The target is the small subunit of nitrite reductase (NADPH), an oxidoreductase protein.

Target sequence: MHSDQQIKHWTPVCELGEIVPNTGVAALVGDQQVAVFHVIDRSQGEPQPRVFAVGNYDPNCDAAVLSRGLVGNLGERIVVASPIYKHHFDLTTGECLEEPANSIPAWPARIADGKVWIGA

Starting binder sequence: RIFTEEELEKLTEILEEFYPEYIEIAKKEAEKSPILTPSFDQKFNKMLQKAIDEGKDVDEIEEEIKKLSKKPKYLQ

Modelled complex:
Amino acid sequence: MHSDQQIKHWTPVCELGEIVPNTGVAALVGDQQVAVFHVIDRSQGEPQPRVFAVGNYDPNCDAAVLSRGLVGNLGERIVVASPIYKHHFDLTTGECLEEPANSIPAWPARIADGKVWIGA
Amino acid sequence: RIFTEEELEKLTEILEEFYPEYIEIAKKEAEKSPILTPSFDQKFNKMLQKAIDEGKDVDEIEEEIKKLSKKPKYLQ
Repeated sequence: MHSDQQIKHWTPVCELGEIVPNTGVAALVGDQQVAVFHVIDRSQGEPQPRVFAVGNYDPNCDAAVLSRGLVGNLGERIVVASPIYKHHFDLTTGECLEEPANSIPAWPARIADGKVWIGA
Repeated sequence: RIFTEEELEKLTEILEEFYPEYIEIAKKEAEKSPILTPSFDQKFNKMLQKAIDEGKDVDEIEEEIKKLSKKPKYLQ
């Protein structure tokens, strides 16, 4: 049985505009190397900015490269494709779709005061 | 807009073929950088977003990628 996870700290990592829409940047949040993505969601008609945070380390290739991946859809999922082995990671959950055993962490992310915040 | 599964596969192959420096840069940064900062040069990302905003398809984005990569390959 899973307990509810409590967010202890929100860390501001950058202004939203520092992340080119539909791409990512790498950030250090505490001791974690996090890939932070800024996505413009048009599924509801009006453009809506969304942010996501996943581990930058791709265990399939042993390299912290996911912030440099391409962002796209697989079905209803918003994913990043690893630039090295083309594995797809769900930006909400961190699930590696091709190899679930190699899934990565995902953190809550939000936009507030024009900044991107990561919850840990 | 973000990319479909087919577009992701094609663009990843295009990057590997025509802009292998991008992948190598990412690997080197990951090996060496304790600095994971937002000041990272986003020239590629800005080109990509402009192409998407202009409604370019994968073939047109491929041409933009080739232009970006080939500038460093000017003959000596």

Every structure and outcome here comes from computational prediction, and none has been measured.

## Trial 1

Q: What does F3->H/Q49->M do to the starting binder?

A: The pair is predicted to be harmful and is dropped. F3, in the binder's opening loop, rests against target L70 and forms backbone hydrogen bonds with V71 and N73. Q49, in helix 2, lies against target V20 and P21. Polar histidine may suit L70 poorly, but the variant cannot be placed reliably on the target.

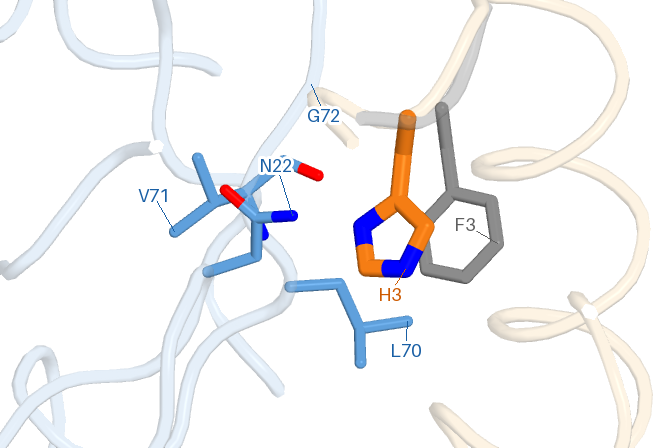
F3->H near target L70 and V71, with the old side chain in gray, the new one in orange and target residues in blue. In every panel, a dashed line is a polar contact in that particular model; some don't hold up in repeat predictions, and the text doesn't count them.

## Trial 2

Q: How does the binder fare with I25->L/P38->N/Q49->M?

A: These replacements are predicted to be harmless but bring no gain, so the start remains the running best. I25 in helix 1 only grazes target R68, and loop residue P38 only grazes target E18. The new pose is uncertain, though the reappearance of Q49->M hints that histidine was the problem in trial 1.

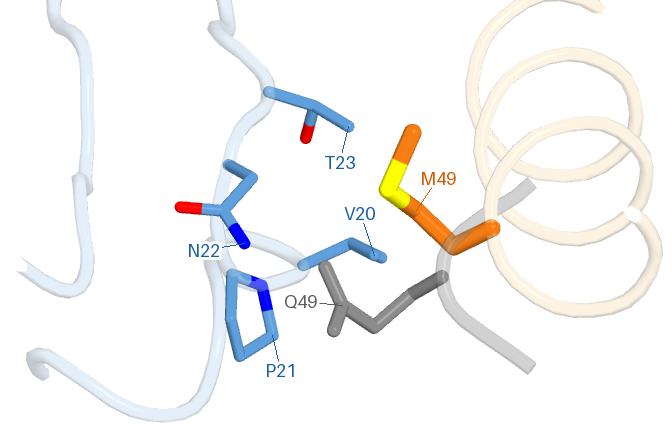
Q49->M beside target V20, P21, N22 and T23.

## Trial 3

Q: What follows from L8->I/I23->Y/Q42->L?

A: The set is predicted to be harmful and is left behind. In helix 1, L8 nestles against target L70, G72 and A81, while I23 meets target I84. Q42 in helix 2 has no lasting partner. Isoleucine branches nearer the backbone and may fit L8's site less well, but no dependable pose supports this.

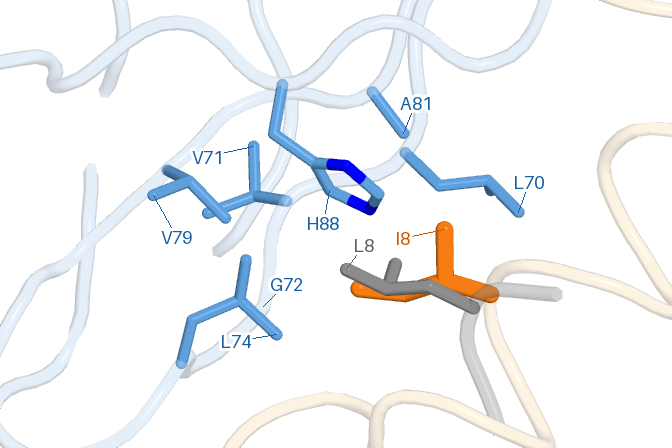
L8->I among target L70, G72, L74 and A81.

## Trial 4

Q: What is the effect of F3->L/L8->T/I23->L?

A: Predicted to be harmful, the combination is discarded. Positions 3 and 23 stay hydrophobic, whereas threonine offers target L70 and A81 a smaller, more polar partner. That makes binder position 8 a plausible cause, although the binding geometry is unresolved.

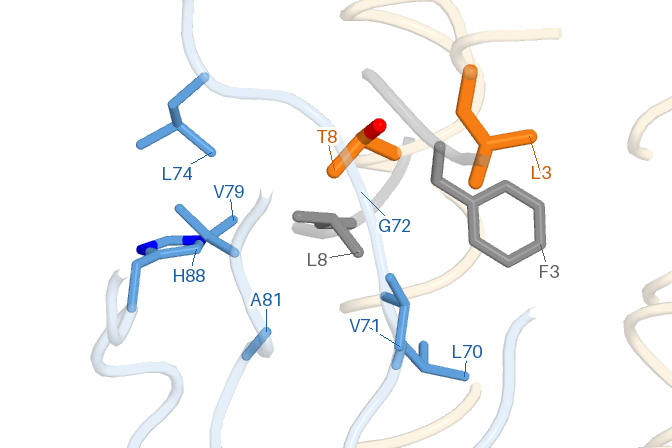
L8->T and F3->L near target L70, V71 and A81, with the variant overlaid on the earlier pose.

## Trial 5

Q: Where does L15->V/Y22->A/A30->L lead?

A: It is predicted to be harmful and is not kept. In helix 1, L15 contacts target L70, and Y22 lies along target R68 while hydrogen-bonding to its backbone. Loop residue A30 touches target A64. Valine shortens the reach and alanine removes the ring and hydroxyl, which could explain the loss, but the variant has no trustworthy placement.

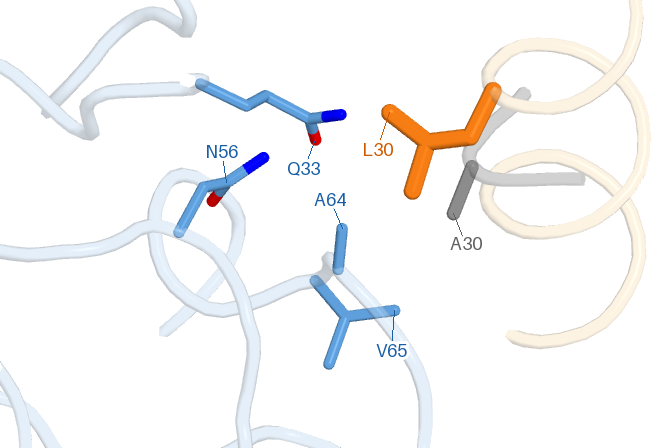
A30->L near target A64 and V65, with the variant overlaid on the earlier pose.

## Trial 6

Q: What comes of F3->L/K32->P/P38->N?

A: This set is predicted to be helpful and becomes the running best. L3 keeps the backbone bonds and the contact with target L70, and also leans on V71. Loop position 32 stays clear of the target, while the faint contact at 38 moves from target E18 to R68.

Binder T12 gains target A81 and binder Y19 gains R68 and P83, although binder E5, L11 and A30 lose contacts. Leucine may fit the target strand better, or moving a proline may reshape the loop. No replacement can take sole credit.

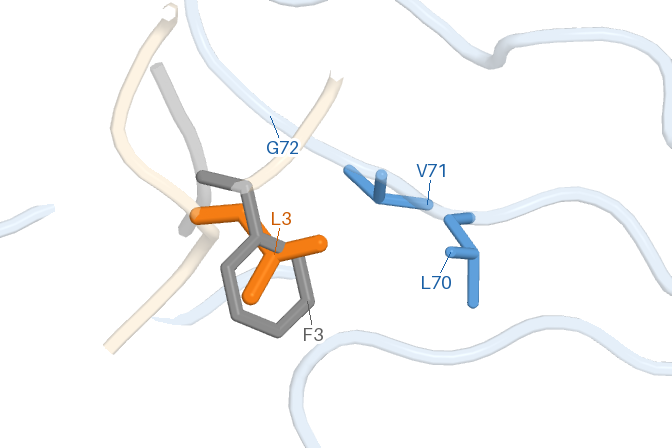
F3->L beside target L70, V71 and G72.

## Trial 7

Q: What happens with K10->E alone?

A: The charge reversal is predicted to be harmful, so K10 stays. Neither side chain at this helix 1 position holds a steady target contact, and the interface does not explain the result. Another acid on an already acidic helix might be unfavorable.

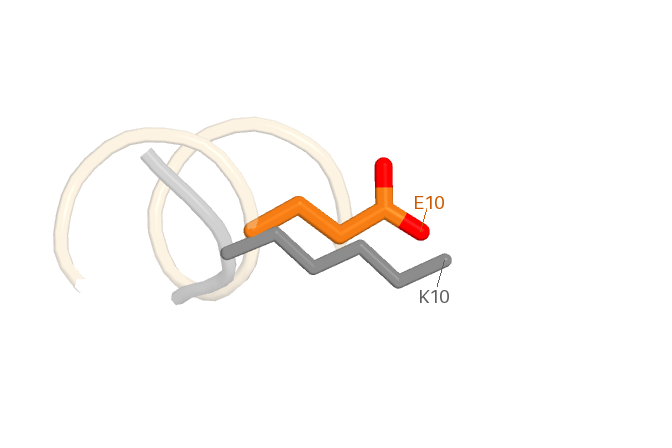
K10->E, with no target residue close enough to be drawn.

## Trial 8

Q: How does D41->S/K46->Q compare with the running best?

A: The two are predicted to be harmful together and are set aside. In helix 2, D41 forms a salt bridge with target R68. Serine still touches and hydrogen-bonds to that arginine but cannot pair with its charge, a likely cost. Q46 keeps the contact with target V20, while binder T12, L15 and Y19 lose contacts on helix 1.

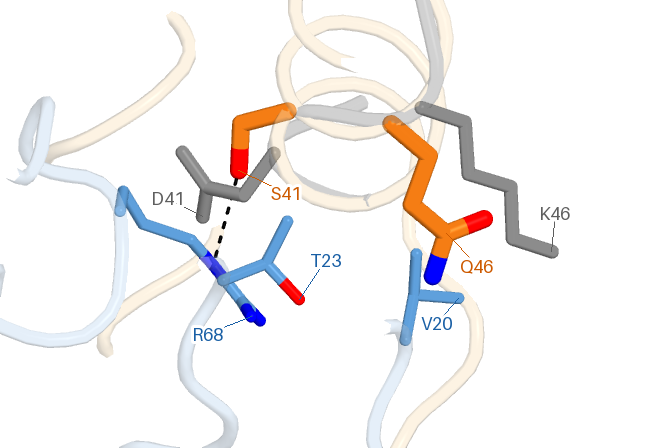
D41->S and K46->Q near target R68, V20 and T23, with the old binder overlaid on the new pose.

## Trial 9

Q: What does L11->A/E13->D do?

A: This helix 1 pair is predicted to be harmful and is not adopted. In the running best, L11 brushes target L70 and E13 brushes target K86. Both side chains get shorter, and without a reliable pose this trial cannot separate their effects.

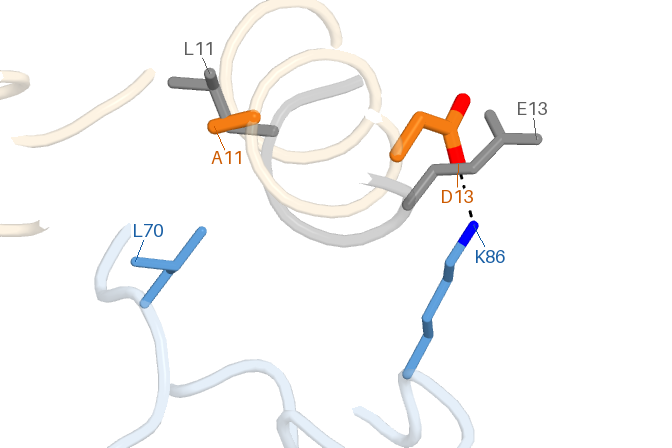
E13->D and L11->A near target K86 and L70.

## Trial 10

Q: How does T4->N/E9->D/I23->Y turn out?

A: The prediction is that it is harmful, and the running best stands. Loop position 4 skims target N73 before and after. In helix 1, D9 gains a salt bridge with target K86, and Y23 exchanges a faint contact with target R68 for a firmer one with V65. Binder I2 loses target V39, but the contacts offer no clear reason why the gains fall short.

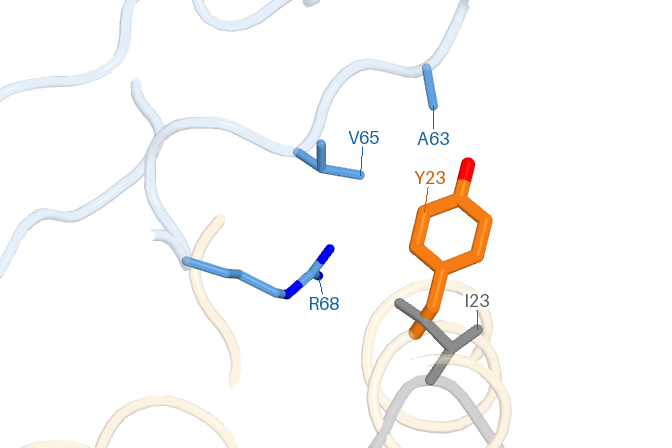
I23->Y near target A63, V65 and R68.

## Trial 11

Q: What about E13->D by itself?

A: Alone, it is predicted to be helpful, giving a new running best. Where glutamate hardly reached target K86, aspartate forms a salt bridge, perhaps because its shorter side chain positions the charge better.

This points to L11->A as the trouble in trial 9, at least alongside D13. Binder L11 may support the fold more than its light target contact suggests.

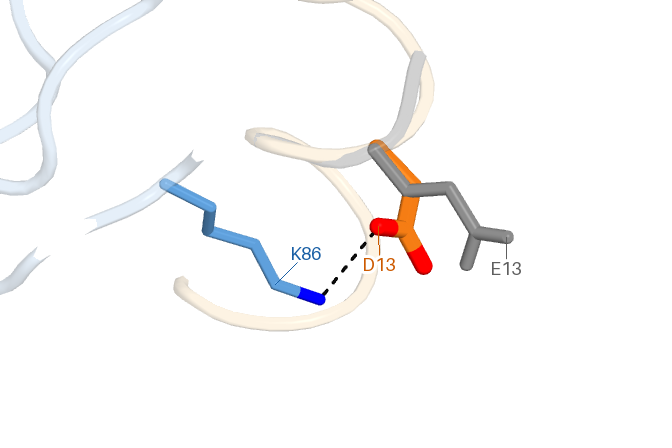
E13->D beside target K86.

## Trial 12

Q: What results from L3->W/E16->H/I23->L?

A: The set is predicted to be very harmful and is rejected. L3 fits against target L70 and V71, E16 in helix 1 lies on target I84, and I23 just reaches target R68. Tryptophan could crowd the backbone pairing, and histidine removes a negative charge. With the pose uncertain, both explanations are tentative.

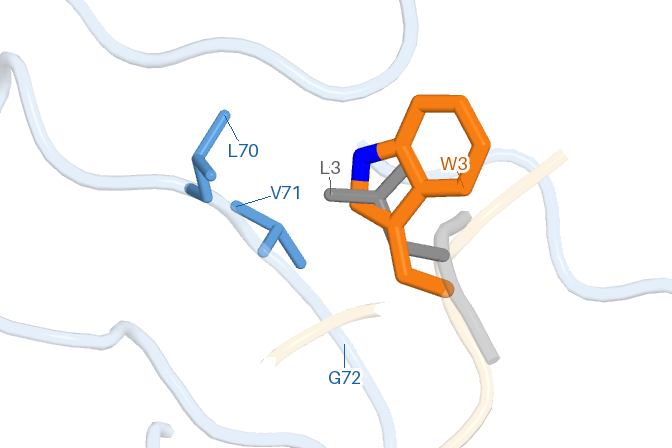
L3->W beside target L70, V71 and G72.

## Trial 13

Q: What is the outcome of L15->Q/Q49->L?

A: A strongly harmful effect is predicted, so neither is kept. Q15 still meets target L70 and P83 and adds a hydrogen bond to the R68 backbone, but it puts a polar amide on a hydrophobic patch. L49 loses target V20 and the hydrogen bond to N22. Binder I2 and L3 also lose contacts, suggesting that the disturbance reaches the opening loop.

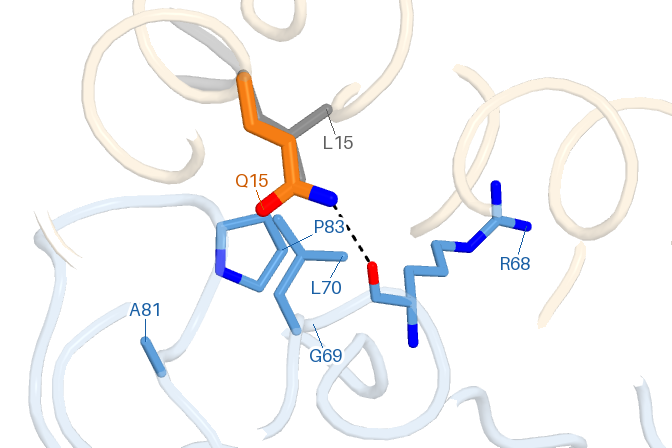
L15->Q near target R68, L70 and P83.

## Trial 14

Q: What does T12->S/T37->G bring?

A: The pair is predicted to be helpful and is carried forward as the running best. In helix 1, S12 gives up target A81 but keeps K86, which binder E16 now also contacts. At loop position 37, glycine loses threonine's contact with target V25 and its hydrogen bond to the A26 backbone. Binder I35 and L36 release that strand too.

The lost contacts do not explain the gain. Smaller residues may let the helices settle more comfortably, but neither replacement is tested alone.

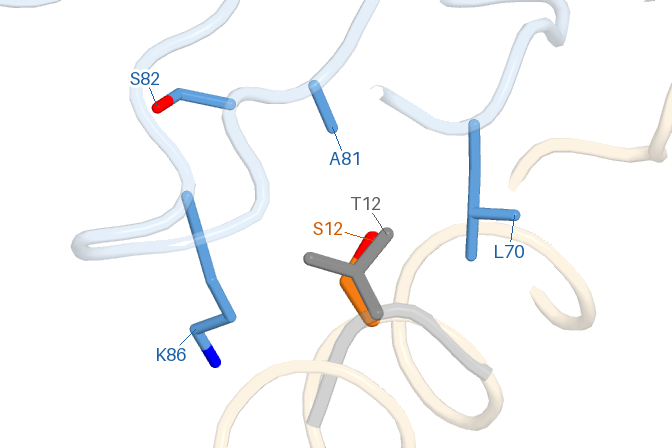
T12->S near target L70, A81 and K86.

## Trial 15

Q: How does the binder respond to S33->P?

A: Proline here is predicted to be very harmful, and serine stays. Binder S33, in the loop, has no steady partner, and proline only grazes target Q33. Binder E9 loses a salt bridge to target K86 as binder E16 gains one, while binder L15 leaves target P83 and E16 leaves I84. A second proline directly after P32 may constrain the loop enough to shift helix 1.

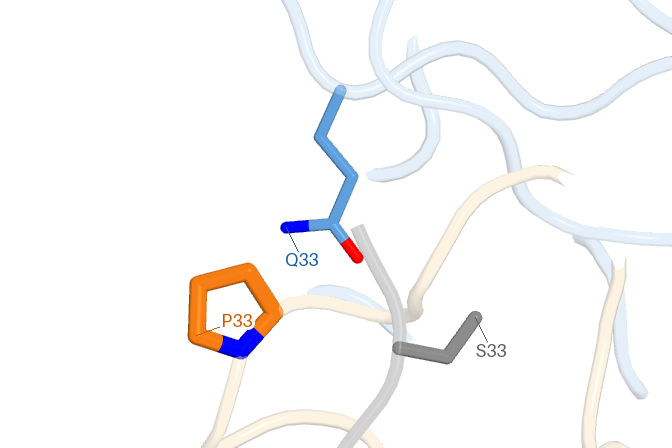
S33->P near target Q33, with the old binder overlaid on the new pose.

## Trial 16

Q: What does E31->L change?

A: It is predicted to be strongly harmful and is dropped. Binder E31 makes no lasting target contact, whereas leucine reaches target L28. Helix 1 again loses the contacts of E9 with target K86, L15 with P83 and E16 with I84. The new hydrophobic contact may draw the loop into a position that suits the main interface less well.

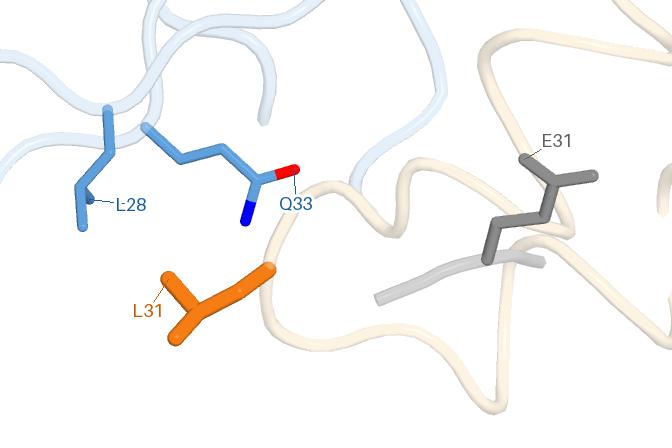
E31->L near target L28 and Q33, with the old binder overlaid on the new pose.

## Trial 17

Q: What happens with K46->Y?

A: This replacement is predicted to be very harmful, so lysine remains. K46 in helix 2 lies against target V20, which tyrosine scarcely reaches. Binder I2 loses target V39, E5 loses its hydrogen bond to the target's G75 backbone, and E9 loses K86. A flexible chain may fit beside V20 better than a rigid ring.

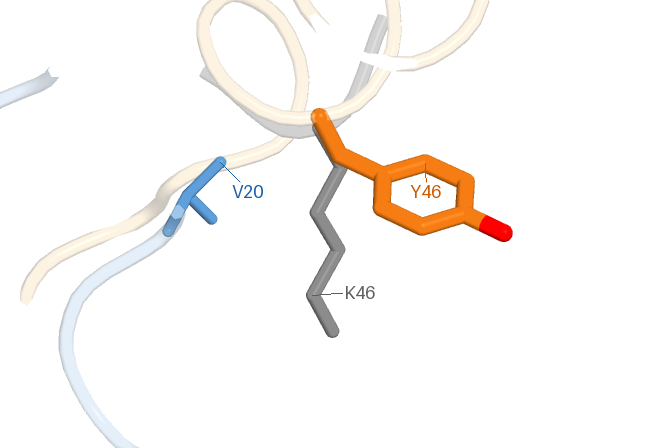
K46->Y beside target V20.

## Trial 18

Q: How does I23->Y/A26->L/D41->S fare?

A: Together they are predicted to be severely harmful and are not retained. In helix 1, Y23 gains target C61 and I84, with a hydrogen bond to the C61 backbone. L26 spreads over target V65, R68 and P83, where alanine only brushed R68.

Meanwhile, S41 again trades the R68 salt bridge for a hydrogen bond, and binder I2, E9 and L15 lose contacts. Added bulk may displace helix 1, though the lost charge pair could matter as much.

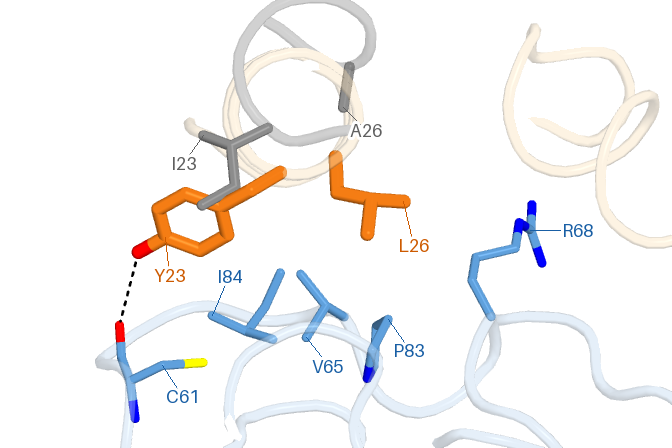
A26->L and I23->Y near target C61, V65, R68 and I84, with the old binder overlaid on the new pose.

## The final design

The overall best comes from trial 14 and carries F3->L/T12->S/E13->D/K32->P/T37->G/P38->N. It is predicted to bind far better than the start, with a confidently modelled interface.

Final binder sequence: RILTEEELEKLSDILEEFYPEYIEIAKKEAEPSPILGNSFDQKFNKMLQKAIDEGKDVDEIEEEIKKLSKKPKYLQ

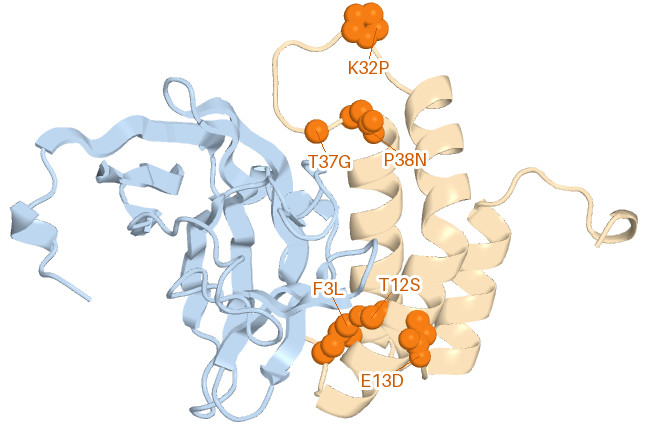
The whole final complex, with the target in pale blue, the binder in pale orange and side chains that differ from the start as orange spheres.

## What the target wants

The predictions favor aliphatic side chains along the target's strand from L70 to L74. Binder I2, L3, L8 and L15 cover this region, and L3 pairs its backbone with target V71 and N73. L11 also appears worth keeping.

They also favor acids facing the target's basic residues: binder E9 and D13 at K86, and D41 at R68. Aspartate at 13 is the only gain isolated to one replacement. Binder Y19 and Y22 lie against R68, with Y19 extending to V65, P83 and I84. On helix 2, the polar N45, K46 and Q49 meet the target around V20, and N45 hydrogen-bonds to T23 and G24. Small residues at binder positions 12 and 37 are favored as a pair.

The clearest replacements to avoid are K10->E, E31->L, S33->P and K46->Y, each predicted to be harmful alone. Evidence from combinations also argues against polar residues at 3, 8 or 15, tryptophan at 3, tyrosine at 23 and serine at 41. New contacts at the margins are a poor guide, since several variants gain them and are still predicted to bind less well.